# Designing an antibody Fv against a YdhG-like protein

The target is a YdhG-like domain-containing protein from Alphaproteobacteria, possibly just one domain of the full protein.

Target sequence: MADLPTETLAVVQELSALIRAAHPGLVEGIKWNAPSFALDGTDLVTLGLQRDGTARLVLHRGAKAKDNSDFRFDDPDGLADWPAPDRGVVVIKNSTEMAAKAEPLVAMVRRWVGA

Starting Fv: VH: EVHLQQSGPELVKPGASVKMSCKTSGYTFTYYAMHWMKQSHGKSLEWIGGIMTYSGVATYNQKFKVRATLTVGRSSSTAYMDLRSLTSEDSAVYYCVRQDILESYGLAVWGAGTTVTVSS VL: DIVLTQSPGSLTVSLGQRATISCRASESLLDFGDNYLHWYQQKPGQSPKLLIYRASELEFGIPARFNGSGSGTDFALTINPVEADDVATYFCQQDEDSPYTFGGGTKLEIK

Here is the predicted structure of the unmutated complex.
């Protein structure tokens, strides 16, 4: 893996800045070899760049497999795929898509982290 | 060509501190994270921690958090690890390892290691 | 911490034979459809070299005789056929959860 898509790396860095601004209590760290953002010690948002050049933003509640029978989170704009009620995946393919999704994504992240 | 140049070997006494460096070339330093690994002779590797080079934010293995400090010098494209209060159990090879800001695809870019020997 | 248990600790095979190295995780490494388990080769005096990522994907430049398999908690690295250049220690590593952890290693020798 000698060369990475420069545009997609820039998107991940923009996403990091956007998330960092979403809640003053978020602490940036590393999870899954990628920037991750925790509140009160629990990772809630983790980023990633795929080898196909897409960027991902993962909404989660840190620990694997939780009882989510009472957990509800609305995604009215359809921004994410939801493999579980408390685990969402947003895909950003390029800078154009980042620009288009930036505002609704910030709003979603703020709701996710409880702002 | 991507290169991670680690600082030379260290011979120190118990209780001392060492600061080792990992100077990078062939890529944009701030686009990647840097990890540090410990390997005692004949043994497996332990993850010490990682640092996001663009922000300077570090995450530590709790085992090392009290004694290890990760920093970066962005203008020199260099990552540093300071390890304090050394004992004979800290004698090991320490690797810097470049990590893409990606979901995990394993760790492909390693330095050659810095050997630290703590002698009584 | 997620514990990775490798077996065997050492393995001696003849040239041209198959070698199989096992790695078992104390917790599932399968998340979002991917297994966060990677395999490395380390020759004496050298840094680790990535062989296989995400359990089964061959890293660029690694010969096809290296093969990774398994999912969840049980994984294997198979080398077939074993060549003289394969004398090394092999490690599995997980980055599903912090801290990242490594297996204890398997030393491969040729007889």
């Amino acid at each position: 893996m000698a060369d990475l898509p420069t545009e997609t790396l820039a998107v991940v860095q923009e996403l990091s800045a956007l998330i960092r601004a979403a809640h003053p209590g978020l602490v940036e760290g590393i999870k899954w070899n990628a920037p991750s953002f925790a509140l009160d010690g629990t990772d809630l948002v983790t980023l990633g760049l795929q080898r196909d050049g897409t960027a991902r933003l993962v909404l989660h509640r840190g620990a694997k497999a939780k009882d989510n029978s009472d957990f509800r989170f609305d995604d009215p704009d359809g921004l994410a795929d939801w493999p579980a009620p408390d685990r969402g995946v947003v895909v950003i393919k390029n800078s154009t898509e980042m620009a288009a999704k930036a505002e609704p994504l910030v709003a979603m992240v703020r709701r996710w982290v409880g702002a | 060509e991507v290169h991670l140049q680690q600082s030379g070997p260290e011979l120190v006494k118990p209780g001392a501190s060492v600061k080792m460096s990992c100077k990078t070339s062939g890529y944009t330093f701030t686009y990647y994270a840097m990890h540090w690994m410990k390997q005692s002779h004949g043994k497996s590797l332990e993850w010490i921690g990682g640092i996001m080079t663009y922000s300077g934010v570090a995450t530590y293995n709790q085992k090392f958090k009290v004694r290890a400090t990760l920093t970066v010098g962005r203008s020199s494209s260099t990552a540093y690890m300071d390890l304090r209060s050394l004992t004979s159990e800290d004698s090991a090879v320490y690797y810097c390892v470049r990590q893409d800001i990606l979901e995990s695809y394993g760790l492909a870019v390693w330095g050659a290691g810095t050997t630290v020997t703590v002698s009584s | 911490d997620i514990v990775l248990t490798q077996s065997p600790g050492s393995l001696t095979v003849s040239l041209g034979q198959r070698a199989t190295i096992s790695c078992r995780a104390s917790e599932s490494l399968l998340d979002f459809g991917d297994n966060y388990l990677h395999w490395y080769q380390q020759k004496p005096g050298q840094s680790p070299k990535l062989l296989i990522y995400r359990a089964s994907e061959l890293e660029f430049g690694i010969p096809a005789r290296f093969n990774g398999s398994g999912s969840g908690t049980d994984f294997a690295l198979t080398i077939n056929p074993v060549e003289a250049d394969d004398v090394a220690t092999y490690f599995c590593q997980q980055d599903e959860d912090s801290p990242y952890t490594f297996g204890g290693g398997t030393k491969l020798e040729i007889k």

The site spans a helical face around Leu9 and Ser16, strands carrying Glu28, Ile30, Pro35 and Leu49, and loops bearing Trp32, Asn33, Arg51 and Arg87. Binder residues are marked VH or VL and numbered sequentially along each chain; unmarked residues belong to the target.

All structures and binding effects described here are computed, not measured in a laboratory. Each variant is built on and compared with the baseline, the best design so far.

## 1. VH positions 31 and 52

VH tyrosine 31 to isoleucine is paired with VH methionine 52 to leucine. The tyrosine rests against Leu9, and the methionine against Ile30 and Pro35.

The pair is predicted to stabilize the complex and becomes the baseline. Both replacements keep those contacts, VH Leu52 adds Glu28, and CDR-H3 gains contacts with Pro35, Gln50 and Arg51. Branched hydrophobic side chains may fit these surfaces more snugly, though neither mutation can be credited alone.

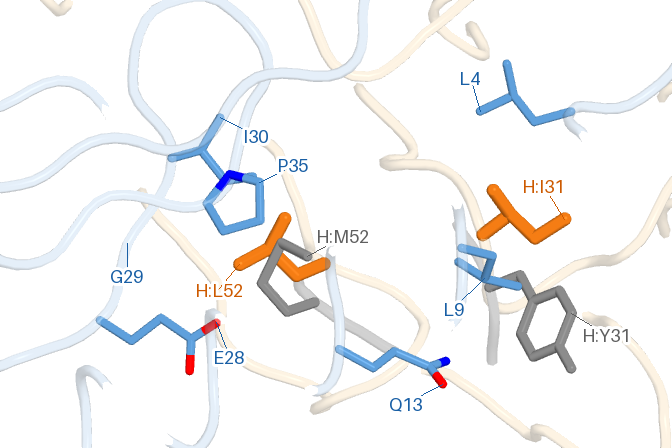
VH Tyr31 to Ile and Met52 to Leu near Leu9, Glu28, Ile30 and Pro35, with old side chains gray, new ones orange and target residues blue. Each close-up shows one of several predicted models, with close polar atoms joined by dashes; only those that persist from model to model count as bonds in the text.

## 2. VL positions 31 and 32

The mutations are VL aspartate 31 to lysine and VL phenylalanine 32 to isoleucine. The aspartate forms a salt bridge with Arg87, while the ring lies among Trp32, Val58, His60, Pro83, Arg87 and Val89.

A large destabilization is predicted, and the baseline stays. The Fv cannot be placed reliably, so its new contacts are unknown. Lysine might repel Arg87, and isoleucine might cover the ring's patch poorly.

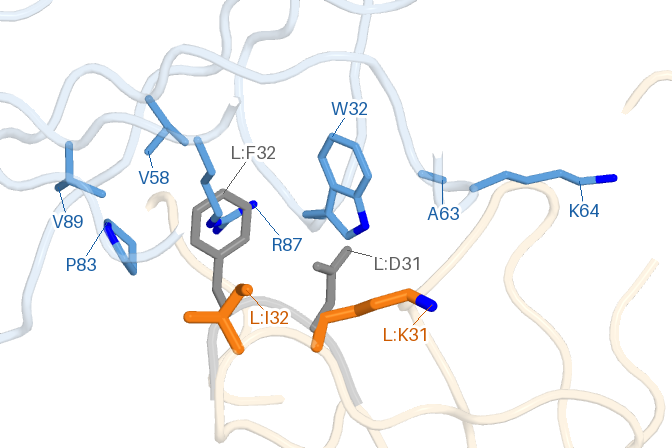
VL Asp31 to Lys and Phe32 to Ile near Trp32, Val58 and Arg87.

## 3. VH position 102

VH leucine 102 to phenylalanine alters a CDR-H3 residue that touches Pro35 and Leu49 and shares a backbone hydrogen bond with Leu49.

This mutation is predicted to stabilize the complex and is carried forward. The ring preserves those interactions and adds Ala34, probably filling the hydrophobic surface more completely. The gain comes even though VL Phe32 loses Trp32, Val58 and Val89.

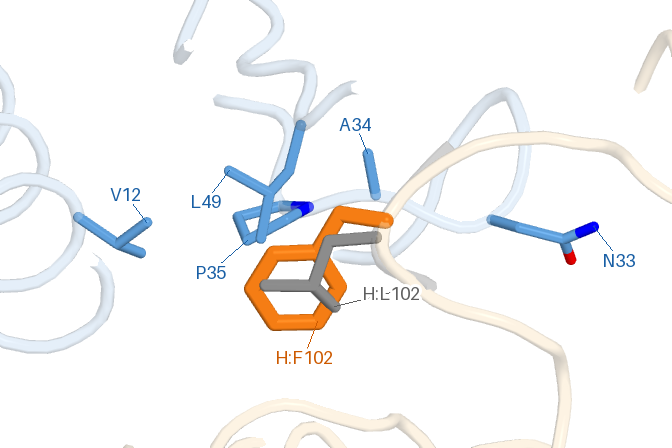
VH Leu102 to Phe near Ala34, Pro35 and Leu49.

## 4. VH positions 52 and 99

Next come VH leucine 52 to alanine and VH glutamine 99 to glutamate. The leucine contacts Glu28, Ile30 and Pro35; the glutamine sits against Asn33.

Together they are predicted to destabilize the complex severely, and both are discarded. No dependable binding arrangement emerges. Alanine may be too short to cover Ile30 and Pro35, but this variant cannot separate the two mutations.

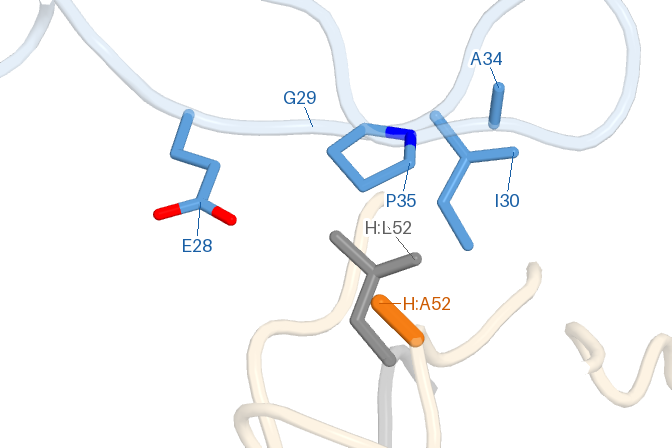
VH Leu52 to Ala near Glu28, Ile30 and Pro35.

## 5. VL positions 36 and 53

This variant combines VL tyrosine 36 to serine with VL tyrosine 53 to leucine. The first ring leans on Trp32, and the second, in the framework, grazes Arg51.

The complex is predicted to be destabilized, so both tyrosines remain. Neither replacement holds a lasting target contact, and CDR-H3 loses contacts with Ala34, Gln50 and Arg51. The rings may help brace that loop as well as reach the target.

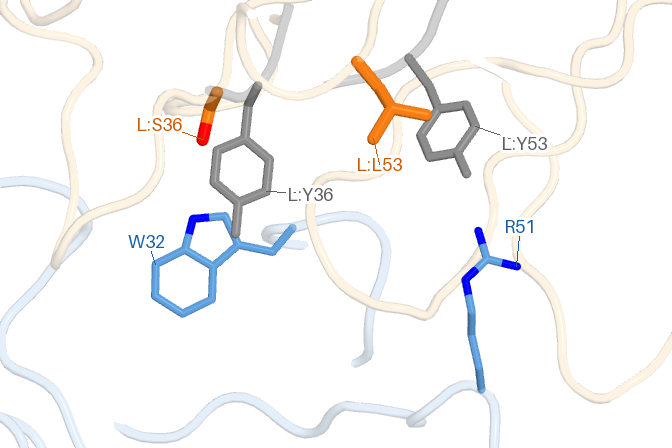
VL Tyr36 to Ser and Tyr53 to Leu near Trp32 and Arg51.

## 6. VL positions 32 and 95

VL phenylalanine 32 to histidine accompanies VL aspartate 95 to asparagine. In the baseline, the ring meets Ala84 and Arg87, and the aspartate hydrogen-bonds to Asn33.

The prediction is a destabilized complex, leaving the baseline unchanged. VL His32 contacts Ala65 and hydrogen-bonds to Asp86 and Arg87, but VL Asn95 only brushes Trp32 and Asn33. New bonds at an exposed edge may not repay a lost central bond and a less hydrophobic ring.

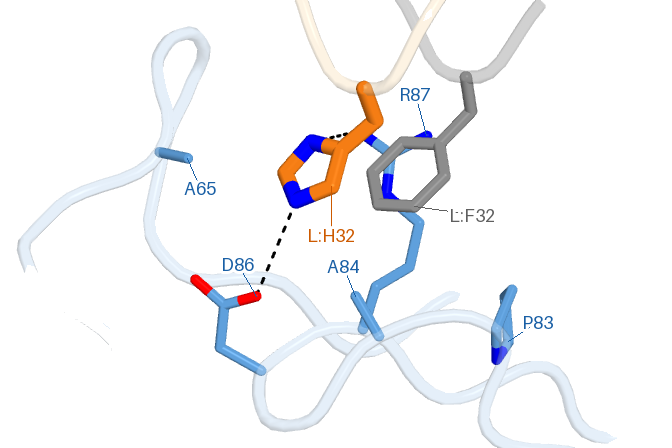
VL Phe32 to His near Ala65, Asp86 and Arg87.

## 7. VH positions 52 and 57

Here the mutations are VH leucine 52 to serine and VH valine 57 to phenylalanine. Both original residues touch Glu28, and the leucine also covers Ile30 and Pro35.

They are predicted to destabilize the complex greatly and are dropped. VH Ser52 hydrogen-bonds to Glu28 but leaves Ile30 and Pro35, VH Phe57 stays against Glu28, and VH Tyr54 loses Ser16. As with alanine, the result suggests that VH 52 needs hydrophobic bulk, although a second mutation is present each time.

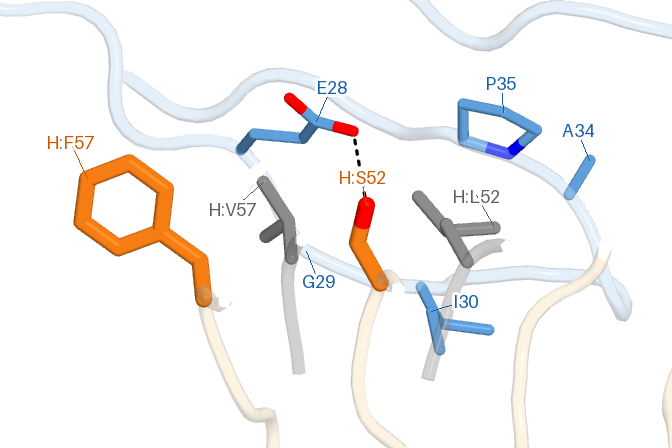
VH Leu52 to Ser and Val57 to Phe near Glu28, Ile30 and Pro35.

## 8. VL positions 31 and 95

VL aspartate 31 to threonine joins VL aspartate 95 to glutamine. These aspartates provide, respectively, the salt bridge to Arg87 and a hydrogen bond to Asn33.

Predicted stability is essentially unchanged, and the baseline stands. VL Thr31 only skims Trp32, Ala63 and Lys64, while VL Gln95 keeps the bond to Asn33. The salt bridge therefore looks dispensable here, and a neutral side chain can apparently serve Asn33.

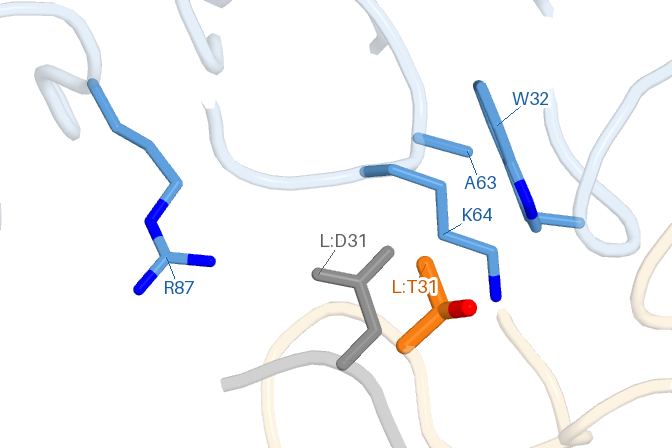
VL Asp31 to Thr near Trp32, Ala63, Lys64 and Arg87.

## 9. VH positions 54 and 59

VH tyrosine 54 to phenylalanine is combined with VH threonine 59 to tyrosine. Tyrosine 54 hydrogen-bonds to Ser16 and Glu28 and touches Gln13 and Pro35. The threonine rests on Ile30 and bonds to its backbone.

This pair is predicted to destabilize the complex and is set aside. VH Phe54 contacts Val12 and Gln13, and VH Tyr59 contacts Gly29 and Ile30, but neither makes a hydrogen bond. Removing one hydroxyl and displacing the other probably explains the cost.

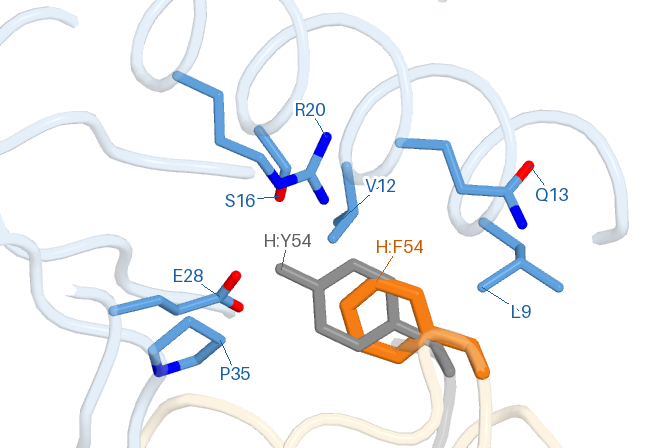
VH Tyr54 to Phe near Val12, Gln13, Ser16 and Glu28.

## 10. VH positions 31 and 102

The mutations are VH isoleucine 31 to tyrosine and VH phenylalanine 102 to tryptophan. The isoleucine touches Leu4 and Leu9; the phenylalanine lies on Ala34, Pro35 and Leu49.

No clear shift in stability is predicted, so neither is adopted. VH Tyr31 adds Thr8, Leu49 and a hydrogen bond to the Leu9 backbone. VH Trp102 reaches Val12 but loses the backbone bond with Leu49. Larger rings seem to fit, with gains and losses perhaps cancelling.

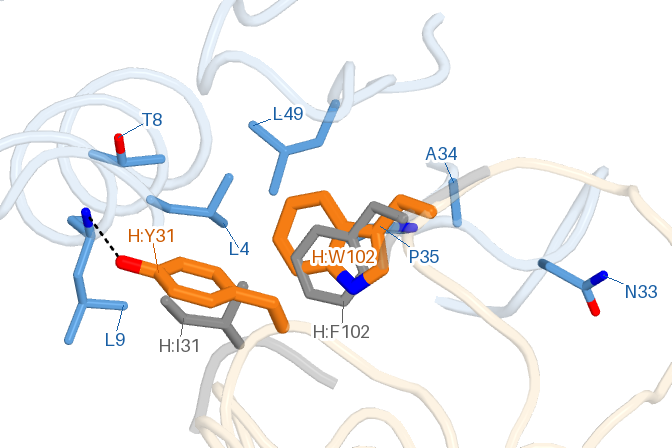
VH Ile31 to Tyr and Phe102 to Trp near Leu9, Ala34, Pro35 and Leu49.

## 11. VH positions 102 and 105

VH phenylalanine 102 to leucine comes with VH tyrosine 105 to aspartate. The phenylalanine occupies the Ala34, Pro35 and Leu49 patch, while the tyrosine lightly touches Arg51.

Destabilization is predicted, and the baseline holds. VH Asp105 forms a salt bridge with Arg51, but VH Leu102 moves to Gln50 and Arg51, giving up its backbone bond. The new charge pair probably cannot compensate for the vacated patch.

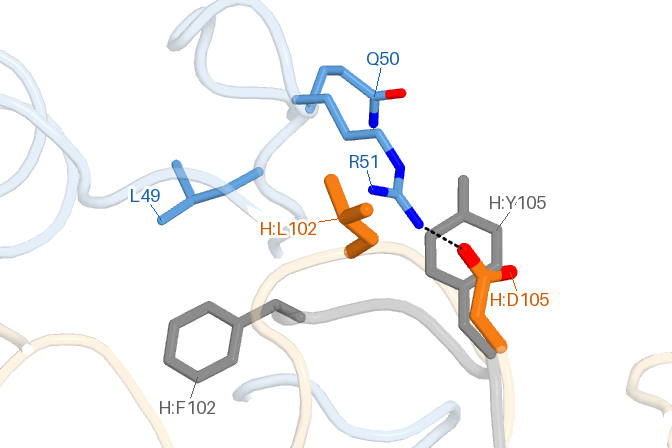
VH Phe102 to Leu and Tyr105 to Asp near Leu49, Gln50 and Arg51, with the old binder overlaid on the new pose.

## 12. VH position 102

VH phenylalanine 102 to arginine replaces the ring on Ala34, Pro35 and Leu49 with a long, charged side chain.

On its own, this is predicted to destabilize the complex, and phenylalanine stays. VH Arg102 contacts Leu4, Leu49, Gln50 and Arg51, losing Ala34, Pro35 and the backbone bond. The salt bridge from VH Asp100 to Arg51 also disappears. Positive charge likely suits neither the hydrophobic patch nor neighboring Arg51.

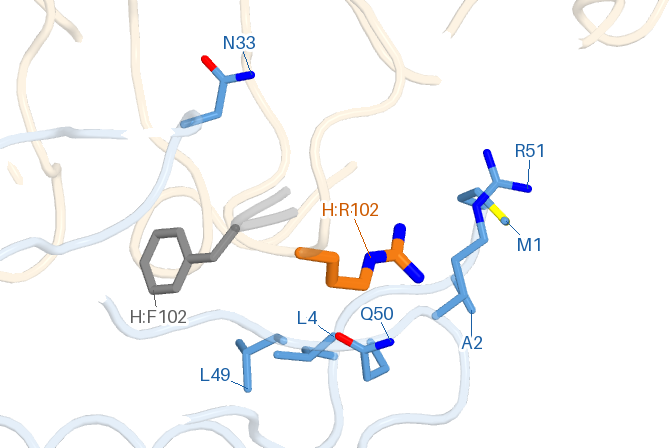
VH Phe102 to Arg near Leu4, Leu49, Gln50 and Arg51.

## 13. VH position 59

VH threonine 59 to serine removes a methyl group from a residue that touches Ile30 and hydrogen-bonds to its backbone.

The mutation is predicted to destabilize the complex and is not kept. Serine retains both interactions, so the local contacts do not explain the result. Elsewhere, VH Tyr54 loses contact with Ser16, and VH Ile101 with Gln50 and Arg51. The methyl may help hold the hydroxyl in position.

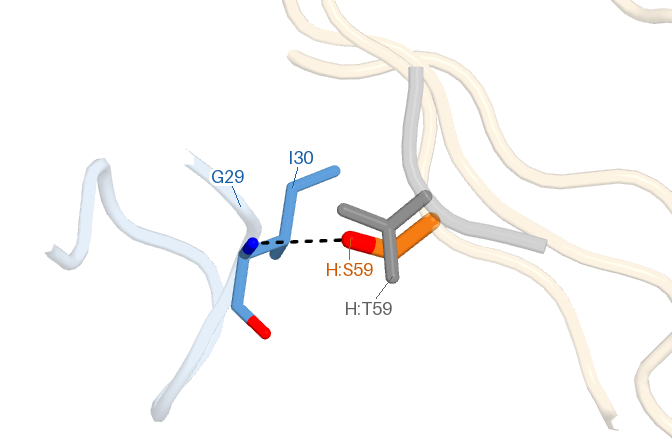
VH Thr59 to Ser near Gly29 and Ile30.

## 14. VH positions 99 and 104

VH glutamine 99 to glutamate is paired with VH serine 104 to arginine. The glutamine contacts Asn33, and the serine contacts Trp32.

A large stabilization is predicted, making this the new baseline. Both replacements keep their partners, VH Asp100 gains a backbone hydrogen bond to Asn33, and VL Phe32 returns to Trp32 and Val58. Arginine might form a cation–π interaction with Trp32, or the opposite charges might organize CDR-H3, but the contacts establish neither. Glutamate's presence here points to VH Ala52 as the likelier problem in variant 4.

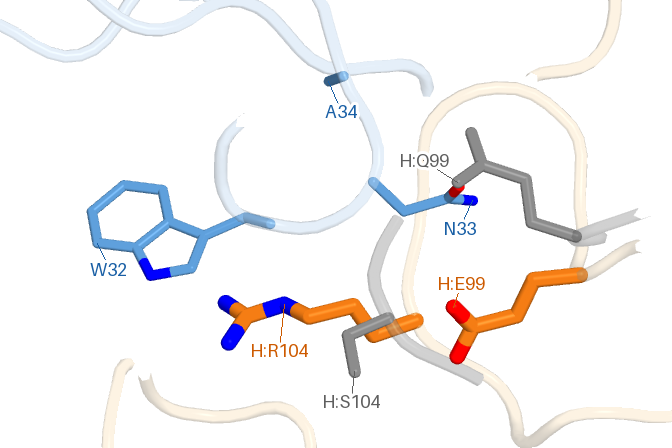
VH Gln99 to Glu and Ser104 to Arg near Trp32, Asn33 and Ala34.

## 15. VH positions 102 and 105

VH phenylalanine 102 to lysine accompanies VH tyrosine 105 to histidine. The phenylalanine now contacts Val12, Ala34, Pro35, Gly48 and Leu49, and the tyrosine lies against Arg51.

These mutations are predicted to destabilize the complex sharply, and neither is retained. VH Lys102 merely grazes Leu49, Gln50 and Arg51, VH His105 has no persistent contact, and VH Asp100 loses its salt bridge. As with arginine, a cation at VH 102 seems a poor match.

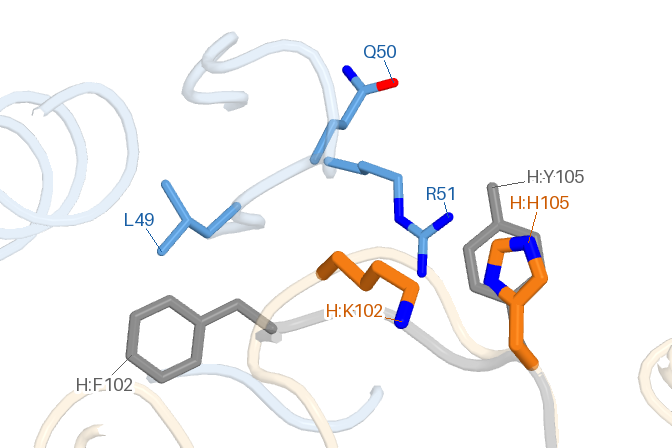
VH Phe102 to Lys and Tyr105 to His near Leu49, Gln50 and Arg51, with the old binder overlaid on the new pose.

## The final design

Variant 14 is the best overall, with a confidently modelled interface and far greater predicted complex stability than the starting design. It carries VH Ile31, Leu52, Glu99, Phe102 and Arg104, and VL is unchanged.

Final Fv: VH: EVHLQQSGPELVKPGASVKMSCKTSGYTFTIYAMHWMKQSHGKSLEWIGGILTYSGVATYNQKFKVRATLTVGRSSSTAYMDLRSLTSEDSAVYYCVREDIFERYGLAVWGAGTTVTVSS VL: DIVLTQSPGSLTVSLGQRATISCRASESLLDFGDNYLHWYQQKPGQSPKLLIYRASELEFGIPARFNGSGSGTDFALTINPVEADDVATYFCQQDEDSPYTFGGGTKLEIK

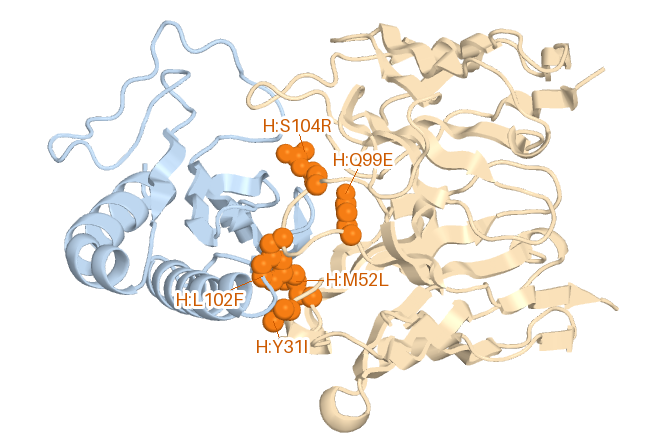
The whole final complex, with the target pale blue, the binder pale orange and side chains that differ from the start as orange spheres.

## What this target wants from a binder

The predictions favor hydrophobic coverage on both sides of Pro35: an aromatic ring at VH 102 against Ala34 and Leu49, and leucine at VH 52 against Ile30. They also favor the hydroxyl-bearing VH Tyr54 at Glu28 and VH Thr59 at the Ile30 backbone.

Around Trp32 and Asn33, the favored arrangement is VH Glu99 together with VH Arg104, supported by VL Phe32 and Tyr36. VH Asp100, VH Tyr105 and VL Tyr53 engage Arg51. VH 31, VL 31 and VL 95 appear more tolerant.

The predictions argue against positive charge at VH 102 and against serine at VH 59. On evidence from paired mutations only, they also disfavor small residues at VH 52, lysine near Arg87, and trading hydrophobic coverage for an extra hydrogen bond or salt bridge.